The target was the fruit fly (Sophophora) glutaredoxin-like protein C5orf63 homolog, isoform X2, or possibly one domain of it.

Target sequence: MKLNILRYTELPPGHVLPILTLYTKEPCPLCDDLVAQLEDKFAGQFELKKVFIDKKENVRYLRLFRHDIPVLFFNGQFLCMHRLNEDALTERLAAFKNDMEASQMD

Starting binder: DKIRRKLEELKDFLELIMEEPRIGYMQFMMAKILEFWREHPQFMSEEFREFPEKFKEGVTEEEFKDFARKFIKVIEEYVRENQ

Structure prediction before any mutation:
Amino acid sequence: MKLNILRYTELPPGHVLPILTLYTKEPCPLCDDLVAQLEDKFAGQFELKKVFIDKKENVRYLRLFRHDIPVLFFNGQFLCMHRLNEDALTERLAAFKNDMEASQMD
Amino acid sequence: DKIRRKLEELKDFLELIMEEPRIGYMQFMMAKILEFWREHPQFMSEEFREFPEKFKEGVTEEEFKDFARKFIKVIEEYVRENQ
């Protein structure tokens, strides 16, 4: 069963997905592993934005994160570094869904 | 020494974050400092003992900056005494 595909196609119009920001560079095998885990277990539950810290416009992020990539943020809040924390992401996704449902139900 | 190097890196992070404080950067920095304190508990002096729990409950930017300035002073004293 392709549950991830069904979730994508059944999202209501105007549905907002949380933004995961991944601080990464090329090459970064740990970053590639983290992305693969995101797509394997959480596909359809987020929008991924990659920030390549080795680009000249990103020198601030290079200074902050160069020793700790991959660094993952959830809607602007720090989630984890080095490796994916699946439990933490699961908790953040559940909280996000609850907040969205509460605001819709009033 | 490797402790000095880690502390100077933490100082650079703190100074950078104070220029443009954001909750995500403060959370990242707290994670780094807690990691450092686990490896080097002698640097978690009494004045800092309750701050990790306060941070989890919620702090203002000003409260984080006050903590940051105090920790930077500890770093600067260590570097001066261990030149």

All structures and binding effects described here were predicted by computation, and none was measured in an experiment.

In our computational screen, E20D was predicted to weaken binding relative to the starting binder, which served as the reference. Glu20, in the loop between the binder's first two helices, had made a backbone hydrogen bond to target Arg60. The shorter Asp20 formed a salt bridge with that arginine instead, which apparently did not make up for the lost bond. The reference stayed as it was.

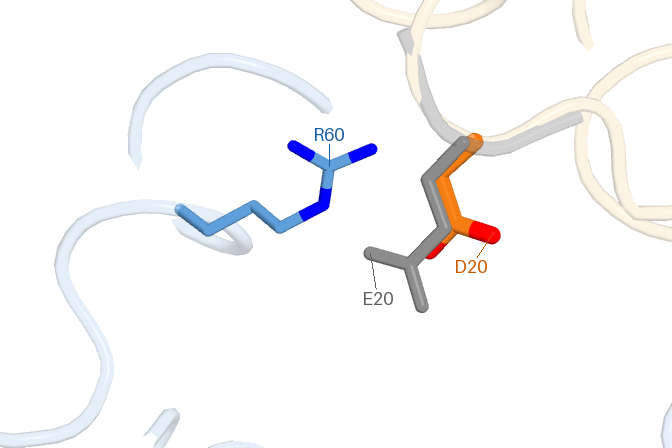
E20D beside target Arg60, with the old binder laid onto the new pose, the old side chain gray, the new one orange and the target blue. The close-ups each come from a single predicted structure, whose polar contacts are dashed; the description keeps to bonds found in a majority of the models.

With D12E in place, binding was expected to stay about level with the reference. Asp12, on the binder's first helix, had no stable contact with the target, whereas the longer Glu12 reached target Arg63 in a salt bridge. Meanwhile binder Leu16 lost touch with target Arg60. The two changes may have offset each other, and the mutation was not kept.

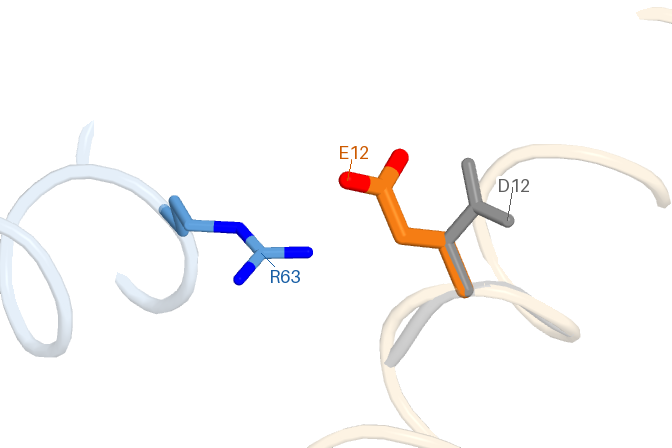
D12E and target Arg63, with the old binder laid onto the new pose.

A31L presumably made the binder inferior to the reference at binding the target. Both Ala31 and Leu31, on the second helix, rested against target Phe78. Binder Tyr25 gained a hydrogen bond to target Tyr23, but the binder lost the Gln27 hydrogen bond to Gln77 and the packing of Ile17 on Leu64 and Lys32 on Met81. Leucine may have been too bulky to let its neighbors settle, and alanine was retained.

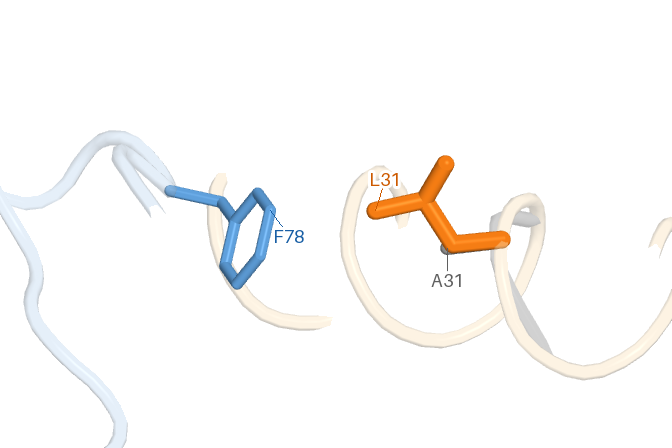
A31L against target Phe78, with the old binder laid onto the new pose.

The next change was L16V+E20D, and the predicted outcome was a decline in binding. Leu16, on the first helix, had lain across target Arg60, Arg63 and Leu64. Val16 reached only Leu64, and Asp20 held no lasting contact. Binder Ile17 also left Leu64, although Glu9 met target His67 and Asp12 paired with Arg63. Since E20D had fared poorly alone, the decline could not be pinned on the valine. Neither mutation was carried forward.

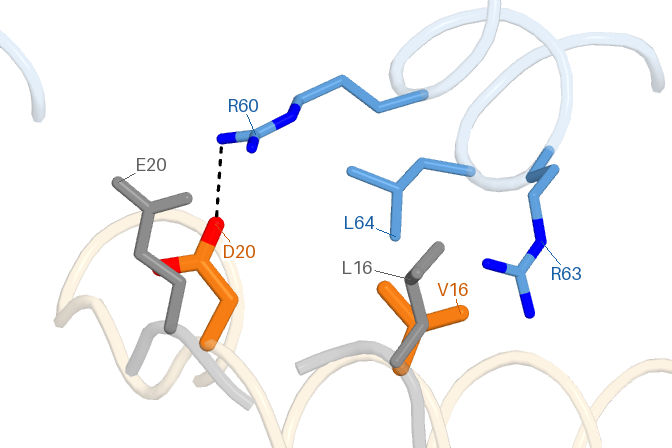
L16V+E20D with target Arg60, Arg63 and Leu64.

Modelling E9S+Q27K suggested much poorer binding. Glu9, on the first helix, had only grazed target His67. Gln27, on the second, had hydrogen-bonded to target Gln77 and the backbone of Phe78 while also packing against Phe78. The mutant could not be placed reliably on the target and was dropped. Lysine lacks the amide that lets glutamine both donate and accept hydrogen bonds, making Q27K the likelier cause, though it was not tested alone.

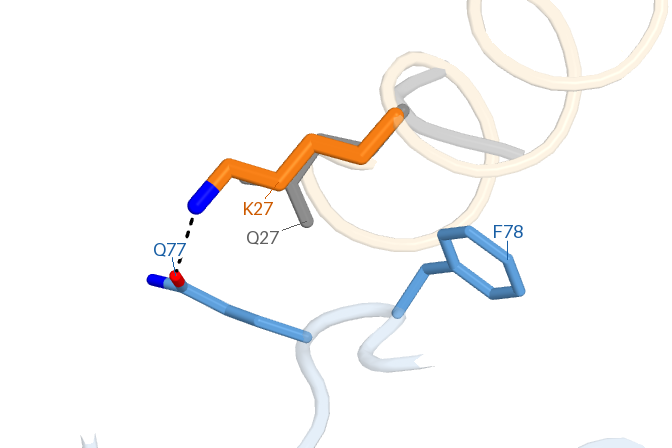
Q27K with target Gln77 and Phe78.

In the screen, I17G+F28V was predicted to weaken binding severely. Binder Ile17 had packed against target Leu64, and Phe28, on the second helix, against Phe65, Asp68, Phe78 and Met81. No dependable bound arrangement emerged. Both mutations removed hydrophobic bulk, and glycine also tends to destabilize a helix, so either could have been responsible. The reference was retained.

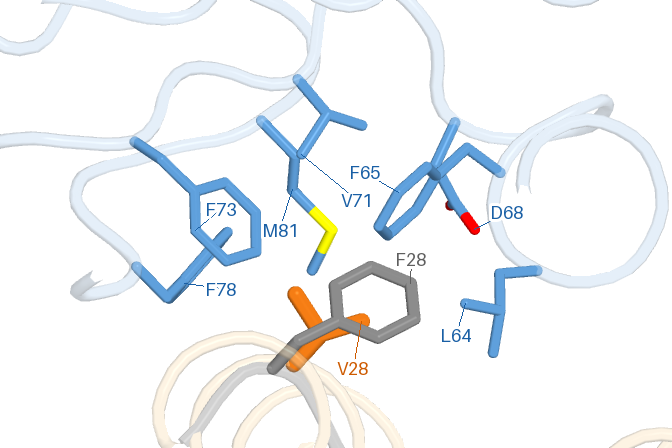
F28V laid onto the earlier design's pose, among target Leu64, Phe65, Asp68, Val71, Phe73, Phe78 and Met81.

For G24Y+Q27Y, binding was expected to fall far below that of the reference. Gly24, on the second helix, had sat in light contact with target Phe73, Gly76, Gln77 and Phe78, close to the hydrogen bonds made by binder Gln27. The mutant's position on the target was uncertain, and it was discarded. The large rings plausibly crowded this close approach while removing the glutamine's bonds, but their effects could not be separated.

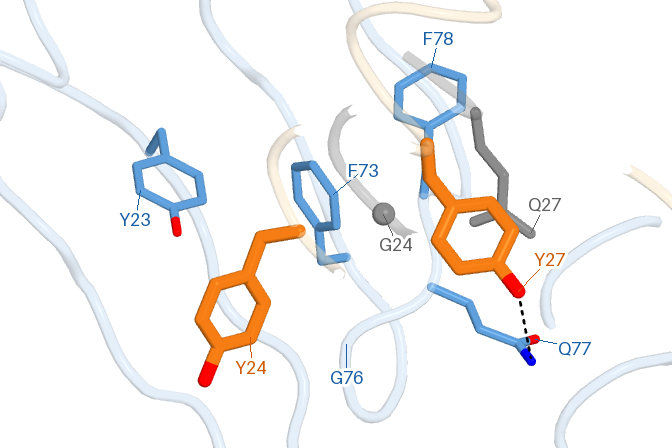
G24Y+Q27Y with target Tyr23, Phe73, Gly76, Gln77 and Phe78.

Y25L presumably left the binder on par with the reference in binding. Tyr25, on the second helix, had packed against target Leu64, Phe65 and Phe73, whereas Leu25 touched only Leu64. The aromatic contacts therefore seemed dispensable. With no gain, the reference stood.

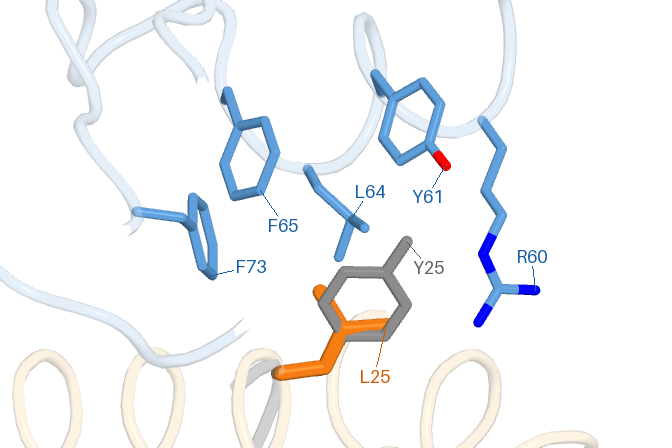
Y25L with target Arg60, Tyr61, Leu64, Phe65 and Phe73.

The binder was then given E19Q+F28I, and the computed result was a steep decline in binding. Glu19, on the first helix, had merely brushed target Arg60, while Phe28 had lain among Phe65, Asp68, Phe78 and Met81. The mutant had no credible placement and was set aside. As with valine, a branched aliphatic side chain may have been a poor substitute for the flat ring, although a second mutation again clouded the comparison.

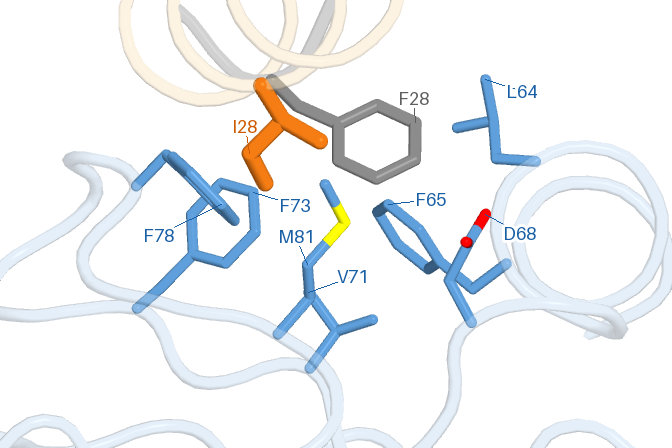
F28I laid onto the earlier design's pose, among target Leu64, Phe65, Asp68, Val71, Phe73, Phe78 and Met81.

Calculations on L16A+K32M suggested much poorer binding. Binder Ala16 kept contact with target Arg63 but lost Arg60 and Leu64. On the second helix, Met32 packed against target Asp68 and Met81 as Lys32 had, but being uncharged it could not keep the salt bridge to Asp68. Binder Gln27 also lost its hydrogen bond to Gln77, while Glu9 picked up His67 and Phe13 picked up Arg63. Reduced packing and the missing charge could both have contributed, and neither mutation was kept.

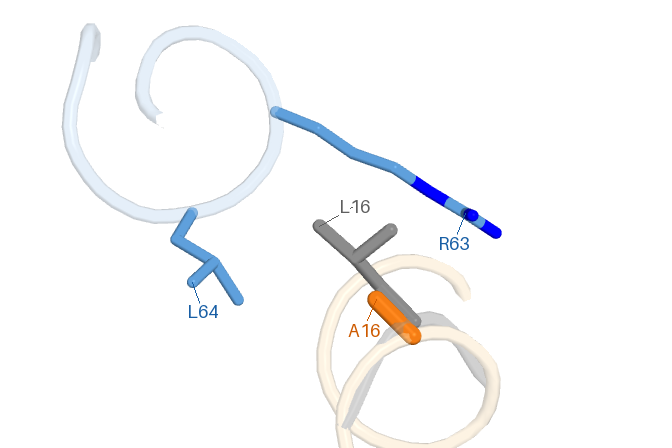
L16A with target Arg63 and Leu64, the old binder laid onto the new pose.

Our screen predicted that L16V+Y25D would strengthen binding greatly. This time binder Val16 kept the leucine's contacts with target Arg60, Arg63 and Leu64. Asp25 gave up Phe65 and Phe73, stayed against Leu64 and formed a salt bridge with Arg60. In the binder's loop, Arg22 gained a hydrogen bond to target Tyr61 and packed against Arg60 despite their like charges. The aspartate plausibly suited this positive patch better than tyrosine or leucine, though neither mutation was tested alone. The double mutant became the reference.

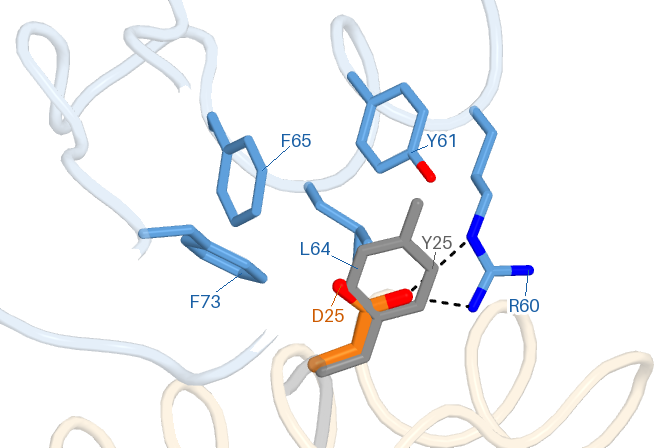
Y25D with target Arg60, Tyr61, Leu64, Phe65 and Phe73, the old binder laid onto the new pose.

Once G24Q was added, binding was expected to drop sharply relative to the new reference. There, binder Gly24 had made a backbone-to-backbone hydrogen bond with target Gly76. Gln24 instead pressed against Phe73 and Gly76, and the binder shifted on the target. New contacts from binder Glu20 to Arg60 (a salt bridge) and from Phe28 to Val71 did not compensate. Together with the earlier tyrosine mutant, this suggested little room for a side chain, and glycine was retained.

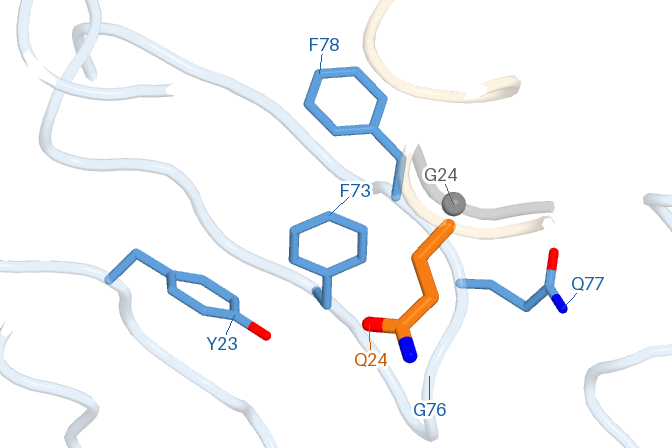
G24Q with target Tyr23, Phe73, Gly76, Gln77 and Phe78.

As for binding the target, F28D presumably made the binder far inferior to the reference. Binder Phe28 had nestled among target Leu64, Phe65, Asp68, Phe78 and Met81, and with aspartate no trustworthy complex was found. The mutation would have put a negative charge in a largely hydrophobic site beside the acidic Asp68. This single change supported the importance of the ring, which was kept.

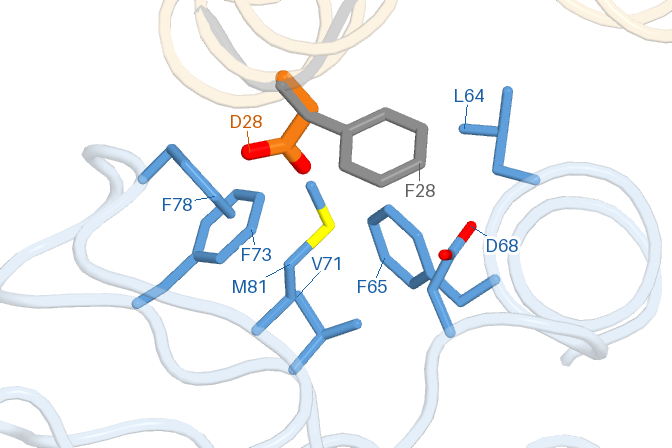
F28D laid onto the earlier design's pose, among target Leu64, Phe65, Asp68, Val71, Phe73, Phe78 and Met81.

Next came F13I, and the predicted outcome was an improvement in binding. Phe13, on the first helix, had packed against target Leu64, whereas Ile13 only skimmed Arg63 and Leu64. Binder Glu19 gained a salt bridge to Arg63, and Glu9 settled against His67, near the like-charged Asp68. The binder lost the packing of Val16 on Arg60 and Asp25 on Leu64, as well as the Gly24 hydrogen bond, so that bond was apparently not essential. The smaller side chain may have let the helix reseat, but these mixed changes did not clearly explain the gain. This mutant became the reference.

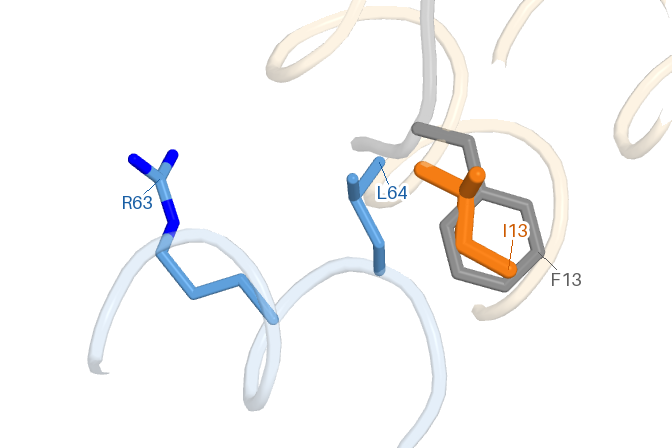
F13I with target Arg63 and Leu64.

Modelling K32R suggested essentially unchanged binding. Like the lysine, binder Arg32 packed against target Asp68 and Met81 and formed a salt bridge with Asp68. Elsewhere, binder Glu9 moved away from Asp68 and Phe28 lost contact with Leu64. Either long, positive side chain seemed to serve, and the reference kept its lysine.

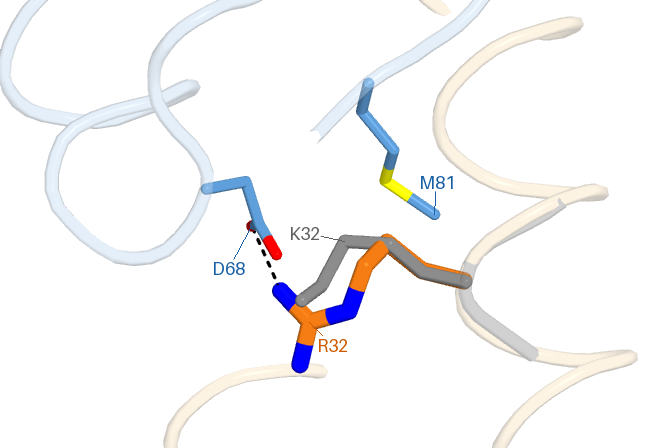
K32R with target Asp68 and Met81.

In the screen, E9Q+A31V was predicted to leave binding about the same. Binder Gln9 stayed against target His67 without bringing a negative charge near Asp68, and Val31 touched Phe78 as alanine had. Binder Ile13 gained packing on Leu64 and Val16 on Arg60, while Phe28 lost Leu64. Valine seemed easier to accommodate than leucine had been, although the paired mutations could have masked each other. The reference was unchanged.

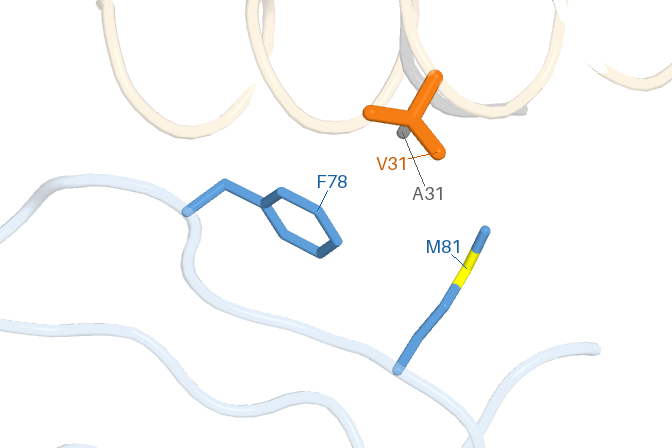
A31V with target Phe78 and Met81.

The best design overall carried F13I+L16V+Y25D. It was predicted to bind far better than the starting binder, and its interface was modelled with confidence.

Final binder: DKIRRKLEELKDILEVIMEEPRIGDMQFMMAKILEFWREHPQFMSEEFREFPEKFKEGVTEEEFKDFARKFIKVIEEYVRENQ

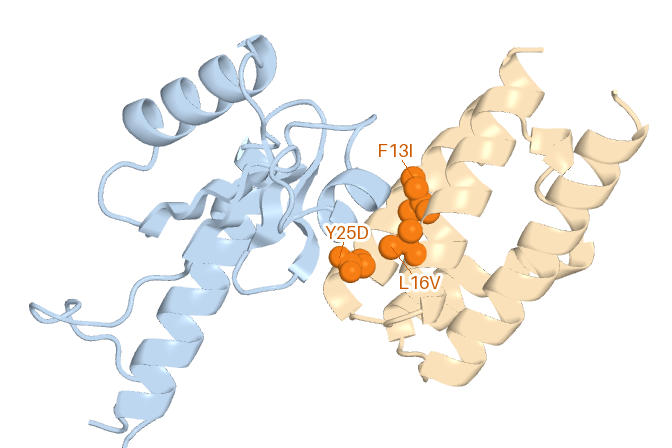
The final complex, with the target pale blue, the binder pale orange and the side chains that differ from the start shown as orange spheres.

The predictions favored a binder that set Phe28 into the target's largely hydrophobic patch of Leu64, Phe65, Val71, Phe78 and Met81. Around that ring they favored glycine at binder position 24, Gln27 hydrogen-bonding to target Gln77 and the Phe78 backbone, a small residue at 31 against Phe78, and lysine or arginine at 32 facing Asp68. On the target's basic helix, the preferred design paired Glu20 and Asp25 with Arg60 and Glu19 with Arg63, while Arg22 hydrogen-bonded to Tyr61. Medium-sized aliphatic residues at binder positions 13, 16 and 17 lay around target Leu64.

The predictions most clearly disfavored a side chain at binder position 24, aspartate at 28 or 20, and leucine at 31. Replacing Gln27, putting valine or isoleucine at 28, stripping down position 16 or 17, and removing the charge at 32 also looked risky, though these were seen only in double mutants. An added salt bridge did not by itself ensure better predicted binding.